# Design review: a minibinder against a GNAT family acetyltransferase

The target was a GNAT family acetyltransferase from Alphaproteobacteria, possibly one domain of a larger protein. The site comprised an exposed strand near its N-terminus, several acidic residues around that strand, and a neighbouring helix with an alanine-rich face. All structures and binding effects described here are computed predictions, not experimental measurements.

Target sequence: MSPDTDIIAATVDDASAVVSLWKACGLVVDYNPPMADFLRAVEQPSSTVLLAYEGDELVGSVMVGDDGHRAWIYYLATDPAHQRSGIGQRLVAAAEAWAAARGARKIQLMIRPSNHPVKDFYLATGYSETPRLVMAKWLDKEMTNQQIKDRN

Starting binder, 63 residues: MSEYERARLEALRAARAENPPVLDSGIYLPARSADGRLVIFQFSTKDPEEIARIIEERIRRLE

The binder's second strand paired with the target's exposed strand, with backbone hydrogen bonds from binder Leu38 and Ile40 to target Ala9 and Ile7. Binder Arg37 formed a salt bridge with target Asp14. From the binder's first helix, Tyr4 reached target Asp14 and Tyr53, and Arg8 met target Asp6. From its second helix, Arg58 and Arg61 paired with target Asp4. Binder Ser25 and Tyr28 lay against the alanine-rich helix.

## The paired strands and the alanine-rich helix

The first candidate changed binder Arg37 to Met and Arg58 to Leu. Per the model, binding moved sharply downward from the start. No reliable complex was predicted, so the new side chains could not be placed. Both mutations removed a positive charge facing a target aspartate, which plausibly explained the loss, though their effects could not be separated. The starting design was retained.

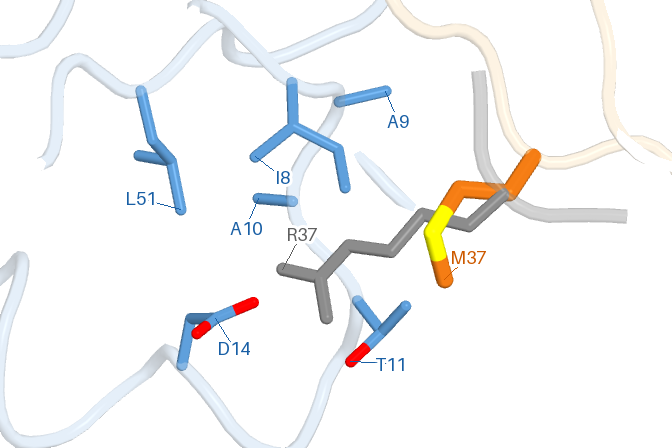
Binder Arg37 to Met near target Ile8, Thr11 and Asp14, with the old side chain in gray, the new one in orange and target residues in blue. Throughout, dashed lines are the polar contacts of just the one model drawn; the text follows the consensus of the predictions, so the two can differ.

The next candidate changed Ile27 to Asn and Pro30 to Phe in the binder's first strand. Predicted affinity improved greatly, making this the best design so far. Position 27 had no consistent target contact before or after. Pro30 had none either, but Phe30 rested against target Ala97, Trp98 and Ala101. Small alanine side chains leave room for an aromatic ring, so this was the likelier source of the gain. Both mutations were carried forward.

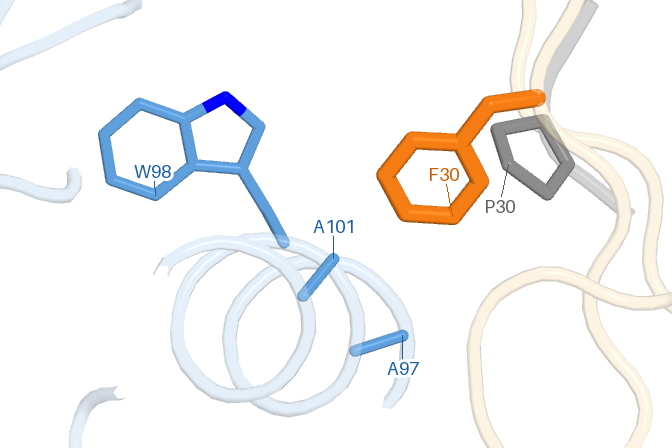
Binder Pro30 to Phe beside target Ala97, Trp98 and Ala101.

With the binder loop mutations Ser25 to Gln and Ser44 to Glu, predicted binding stayed about level with the best design so far. Gln25 extended the serine's contact with target Ala97 to Ala100 and Ala101. Glu44 gave up contacts with target Pro3 and Asp4, and binder Gln42 lost its backbone hydrogen bond to target Thr5. The effects may have cancelled, or each may have been small. Neither mutation was kept.

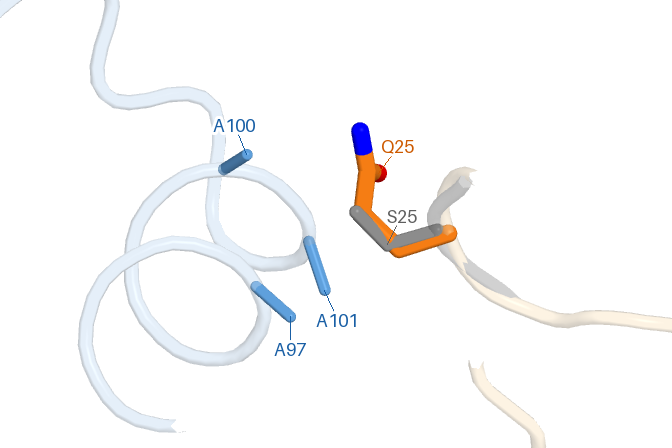
Binder Ser25 to Gln beside target Ala97, Ala100 and Ala101.

## The binder's first helix

After binder Tyr4 to His and Arg8 to Ala, modelled binding fell far below the best design so far. His4 still lay against target Tyr53, but lacked the tyrosine's hydrogen bonds to target Asp14 and Tyr53. Ala8 touched target Asp6 without a salt bridge. Neither smaller residue reached target Ile8, suggesting that nonpolar coverage was lost along with the polar contacts.

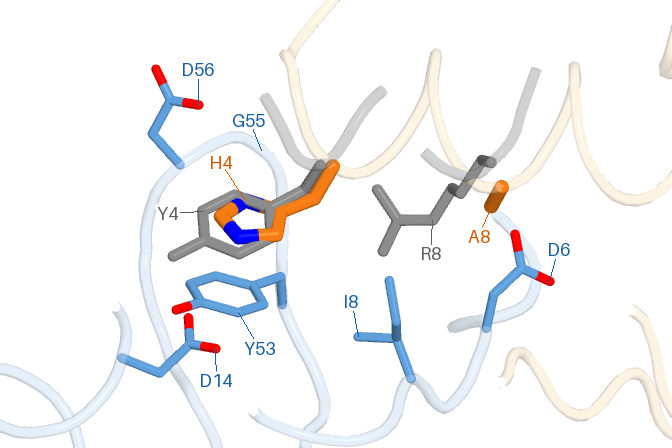
Binder Tyr4 to His and Arg8 to Ala near target Asp6, Ile8, Asp14 and Tyr53.

For binder Arg8 to Gly with Tyr28 to Phe, predicted affinity was greatly diminished. Phe28 preserved the packing against target Ala93 and Ala97. Gly8 lost the arginine's contacts with target Asp6 and Ile8, and binder Tyr4 lost its hydrogen bonds. Glycine has no side chain and tends to destabilize helices, making it the more probable cause.

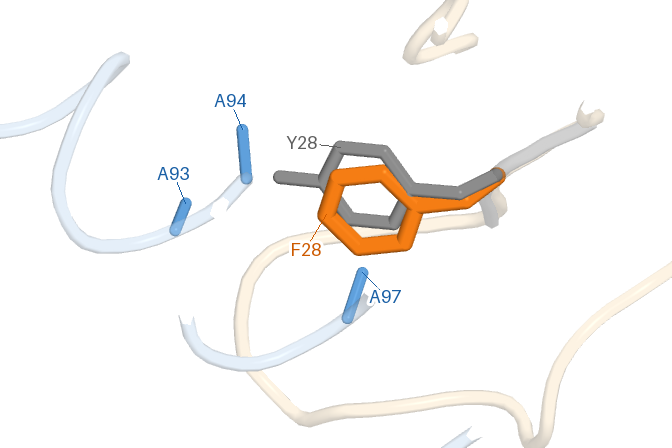
Binder Tyr28 to Phe beside target Ala93, Ala94 and Ala97.

On changing binder Ser2 to Asn and Arg8 to Tyr, computed binding went down. Asn2 maintained the hydrogen bond to target Asp56. Tyr8 stayed against target Asp6 but lost the salt bridge and the contact with target Ile8, while backbone hydrogen bonds from binder Gln42 and Ser44 disappeared. A rigid ring may have fitted here less well than a flexible chain.

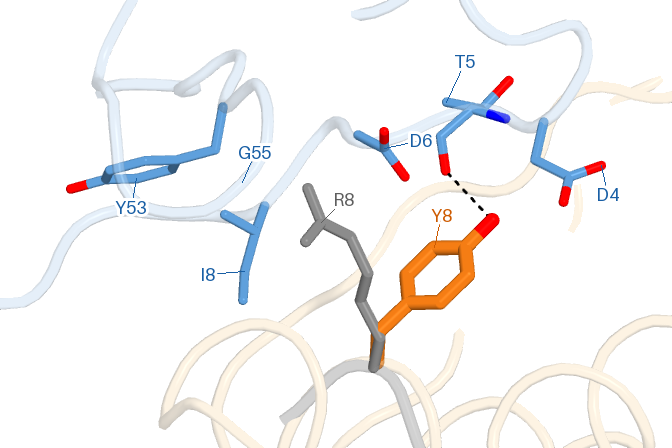
Binder Arg8 to Tyr near target Asp6, Ile8 and Tyr53.

## The binder's second strand and the target's aspartates

Binder Arg37 to Glu and Ile40 to Leu moved predicted binding steeply downward. Glu37 only grazed target Thr11, losing the packing with target Ile8 and the salt bridge to Asp14, whose charge it now shared. Leu40 kept the backbone pairing and the contact with target Leu50, but exchanged target Trp98 for Ile7 and Ala94. The charge reversal looked more disruptive, although it was not tested alone.

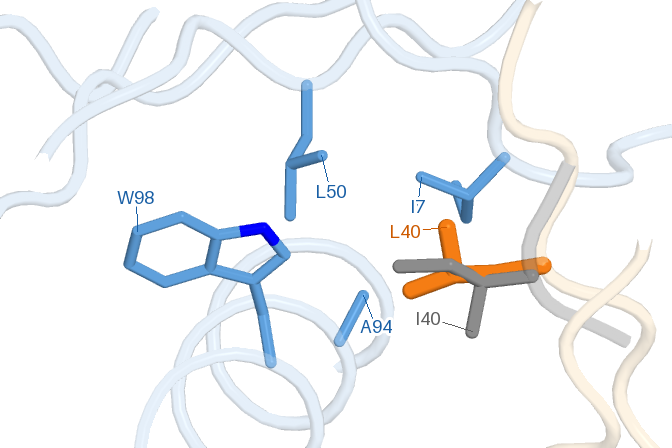
Binder Ile40 to Leu among target Ile7, Leu50, Ala94 and Trp98.

With binder Arg37 to Tyr and Arg58 to Tyr, expected affinity was far below that of the best design so far. The model could not settle on a bound arrangement. The arginines had paired with target Asp14 and Asp6, respectively, and neutral tyrosines apparently could not stand in for them, despite being able to donate hydrogen bonds.

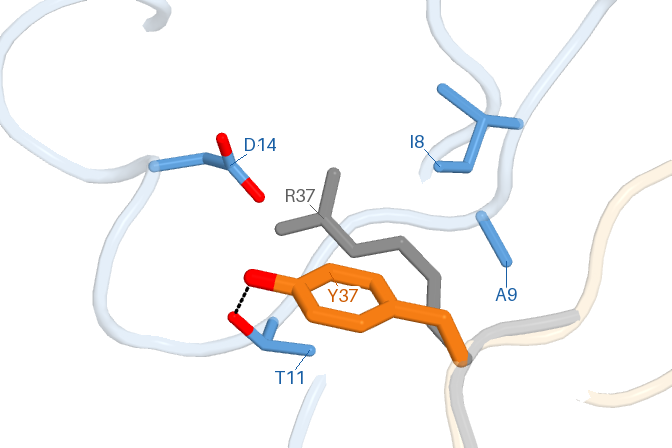
Binder Arg37 to Tyr near target Ile8, Ala9, Thr11 and Asp14.

For binder Ile40 to Val and Ile54 to Thr, predicted binding went down a long way. Val40 retained the backbone hydrogen bond to target Ile7 and packed against that residue, but no longer reached target Leu50 or Trp98. In the binder's second helix, Thr54 kept only a trace of the isoleucine's contact with target Asp4. Both side chains had shrunk, so looser packing at either could have been responsible.

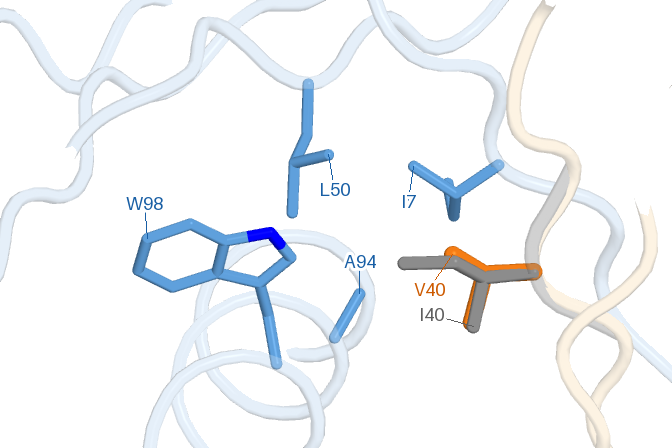
Binder Ile40 to Val among target Ile7, Leu50, Ala94 and Trp98.

Binder Arg8 to Glu and Arg58 to Glu sent binding sharply downward in the model. No dependable complex emerged. Both arginines had formed salt bridges with target Asp6, and placing glutamates against this acidic surface probably turned attraction into repulsion.

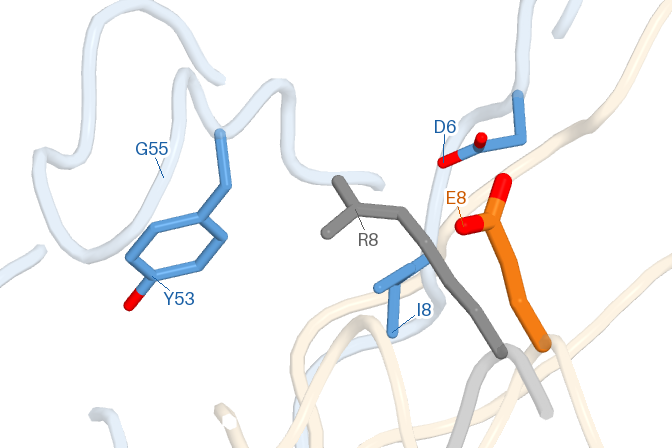
Binder Arg8 to Glu, laid onto the earlier design's pose, near target Asp6, Ile8, Tyr53 and Gly55.

## The two flanks of the paired strands

The candidate with binder Tyr28 to Trp and Arg37 to Leu had diminished predicted affinity. Trp28 added target Ile7 and Ala94 to the tyrosine's contacts with Ala93 and Ala97. Leu37 held on to target Ile8 but lost Thr11 and the Asp14 salt bridge. The decline was milder than in earlier candidates lacking Arg37, perhaps because the broader ring partly compensated.

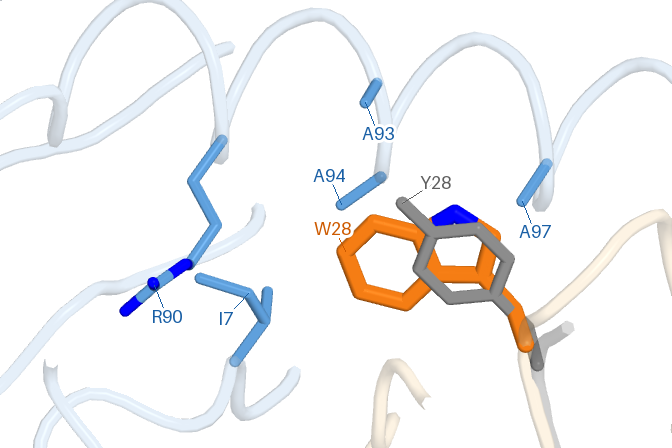
Binder Tyr28 to Trp beside target Ile7, Ala93, Ala94 and Ala97.

When binder Arg8 to Tyr was paired with Ser44 to Met, modelled binding went down. Tyr8 again touched target Asp6 without a salt bridge and missed target Ile8. Met44 lost the serine's contacts with target Pro3 and Asp4, and binder Tyr4 lost its hydrogen bonds. A similar decline with different partner mutations pointed toward Tyr8, without isolating it.

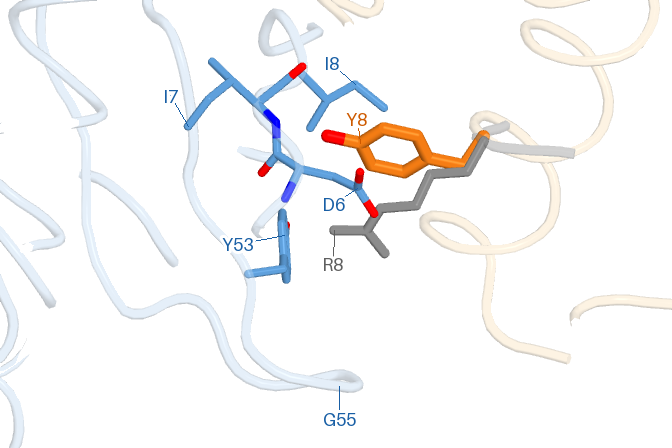
Binder Arg8 to Tyr near target Asp6, Ile7, Ile8 and Tyr53.

After binder Tyr4 to Phe and Phe43 to Lys, predicted binding moved far downward. Phe4 remained against target Tyr53 but lost target Ile8 and, lacking a hydroxyl, the hydrogen bonds to Asp14 and Tyr53. Binder Phe43 had only brushed target Asp4, and Lys43 made no lasting contact. The missing hydroxyl was one plausible cause, and disturbance of the binder's own fold by the lysine was another.

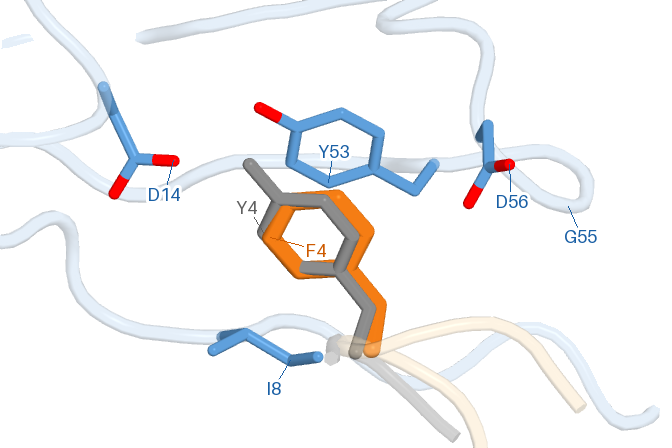
Binder Tyr4 to Phe near target Ile8, Asp14 and Tyr53.

With binder Asp24 to Glu and Tyr28 to His, predicted affinity improved over the best design so far. The longer Glu24 reached from its loop to target Ala101, where Asp24 had made no consistent contact. His28 kept the packing against target Ala93 and Ala97. Binder Gln42 gained packing and hydrogen bonds with target Arg90, possibly helped by the smaller ring, while backbone bonds to target Asp4 and Thr5 were lost. Both mutations were carried forward, joining Asn27 and Phe30.

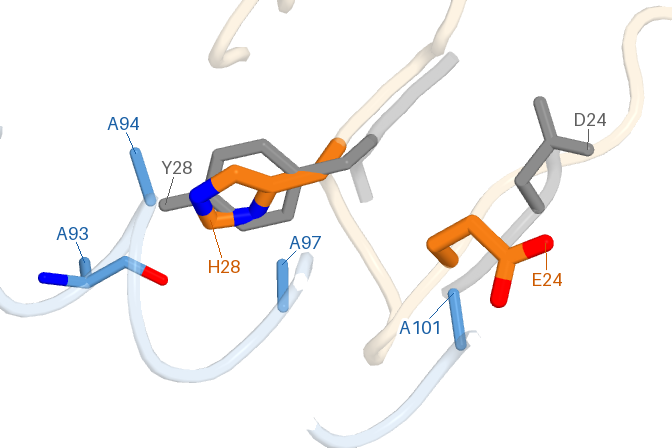
Binder Tyr28 to His and Asp24 to Glu beside target Ala93, Ala94, Ala97 and Ala101.

On changing binder Ala7 to Leu and Arg8 to Met, computed binding went up. Position 7 had no regular target contact in either form. In the best design so far, Arg8 had engaged only target Asp6, whereas Met8 gave up the salt bridge but lay against both target Asp6 and Ile8. Binder Tyr4 moved its hydrogen bonds from target Asp14 and Tyr53 to Asp6 and the Gly55 backbone. A long, flexible side chain thus seemed sufficient at position 8 even without charge, though Leu7 may have helped indirectly. Both mutations were kept.

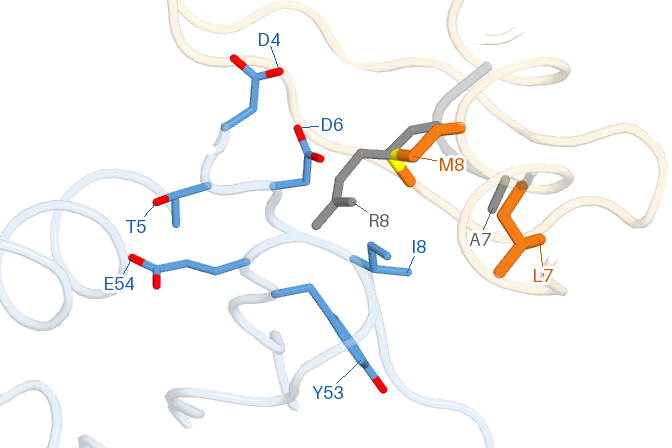
Binder Arg8 to Met and Ala7 to Leu near target Asp6, Ile8 and Tyr53.

## The target's helix face and acidic rim

Binder Glu24 to Gln and Phe30 to Ile moved modelled binding far below the best design so far. Glu24 had by then only a marginal contact with target Ala101, which Gln24 lost. Ile30 merely skimmed target Ala97, Trp98 and Ala101, where the phenylalanine had packed. This suggested that the patch needed the reach and flat face of a ring, beyond hydrophobicity alone.

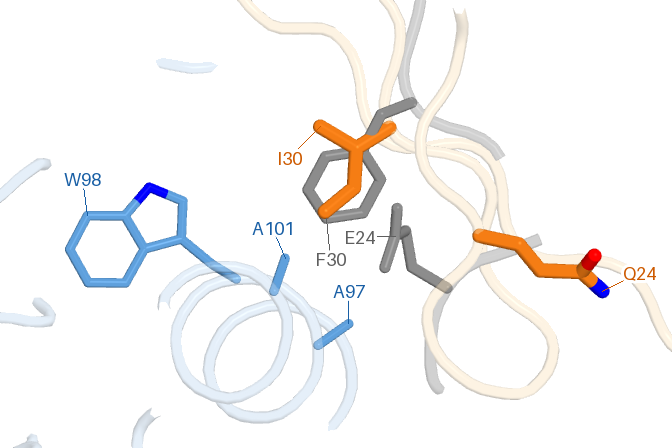
Binder Phe30 to Ile and Glu24 to Gln beside target Ala97, Trp98 and Ala101.

For binder His28 to Trp with Arg37 to Lys, predicted affinity was greatly diminished. The local contacts did not readily explain this. Trp28 covered the same target alanines, and Lys37 kept the salt bridge to target Asp14 and added packing with Ala10, although it lost a hydrogen bond to the Ala9 backbone. Elsewhere, binder Tyr4, Gln42 and Arg58 lost polar contacts with target Gly55, Arg90 and Asp4, respectively, hinting at a wider shift.

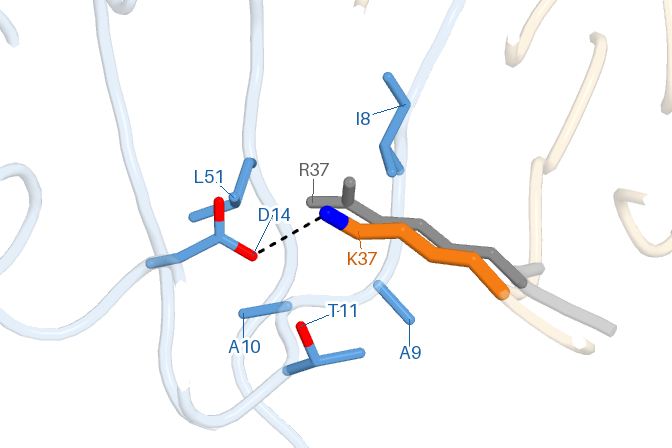
Binder Arg37 to Lys near target Ile8, Ala9, Ala10, Thr11 and Asp14.

With binder His28 to Phe and Arg58 to Phe, expected binding went down sharply. Phe28 kept target Ala93 and Ala97 but lost Ala94. Phe58 lay against target Ser2 and Pro3 in place of the arginine's salt bridges to Asp4 and Asp6, and binder Ile40 stopped packing against target Ile7. The lost charge pairing was a likely contributor. Neither mutation was kept.

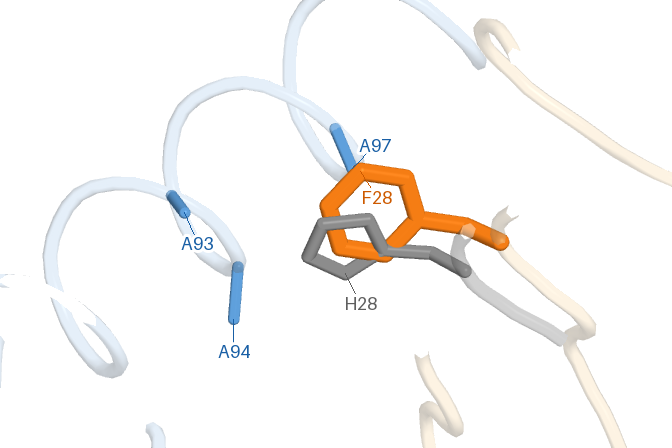
Binder His28 to Phe beside target Ala93, Ala94 and Ala97.

## The interface as a whole

The best design overall carried Ala7 to Leu, Arg8 to Met, Asp24 to Glu, Ile27 to Asn, Tyr28 to His and Pro30 to Phe. It was predicted to bind far better than the start, and its interface was modelled with confidence.

Final binder: MSEYERLMLEALRAARAENPPVLESGNHLFARSADGRLVIFQFSTKDPEEIARIIEERIRRLE

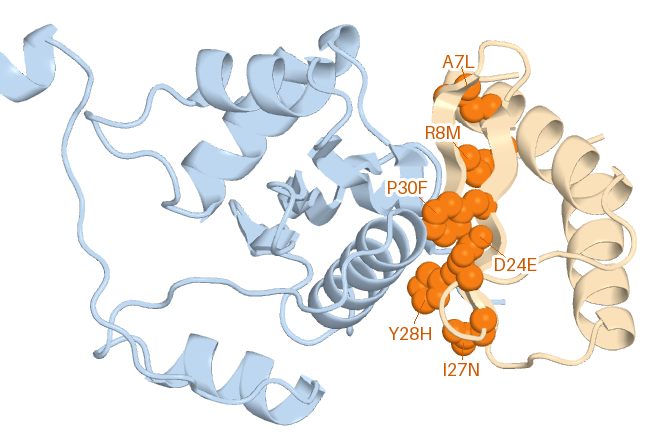
The final complex, with the target in pale blue, the binder in pale orange and side chains that differ from the start as orange spheres.

Because mutations always came in pairs, the preferences at single positions remained inferences. The predictions favored a binder strand paired through Leu38 and Ile40 with target Ala9 and Ile7, with isoleucine at position 40 reaching target Leu50. Against the target helix, they favored phenylalanine at binder position 30, covering target Ala97, Trp98 and Ala101, and a compact histidine at 28, with binder Gln42 hydrogen bonding to target Arg90. On the other flank, they favored tyrosine at binder position 4, for its ring and hydroxyl, and a long, flexible residue such as methionine at 8, over target Asp6 and Ile8.

The predictions also favored arginine at binder positions 37 and 58, facing target Asp14, Asp4 and Asp6, since every candidate that replaced either fared worse. Binder Arg61 paired with target Asp4 too, but was never varied. By the same predictions, the changes to avoid were acidic residues opposite these aspartates, neutral replacements for Arg37 or Arg58, very small residues or tyrosine at binder position 8, and smaller side chains at binder positions 4, 30 and 40.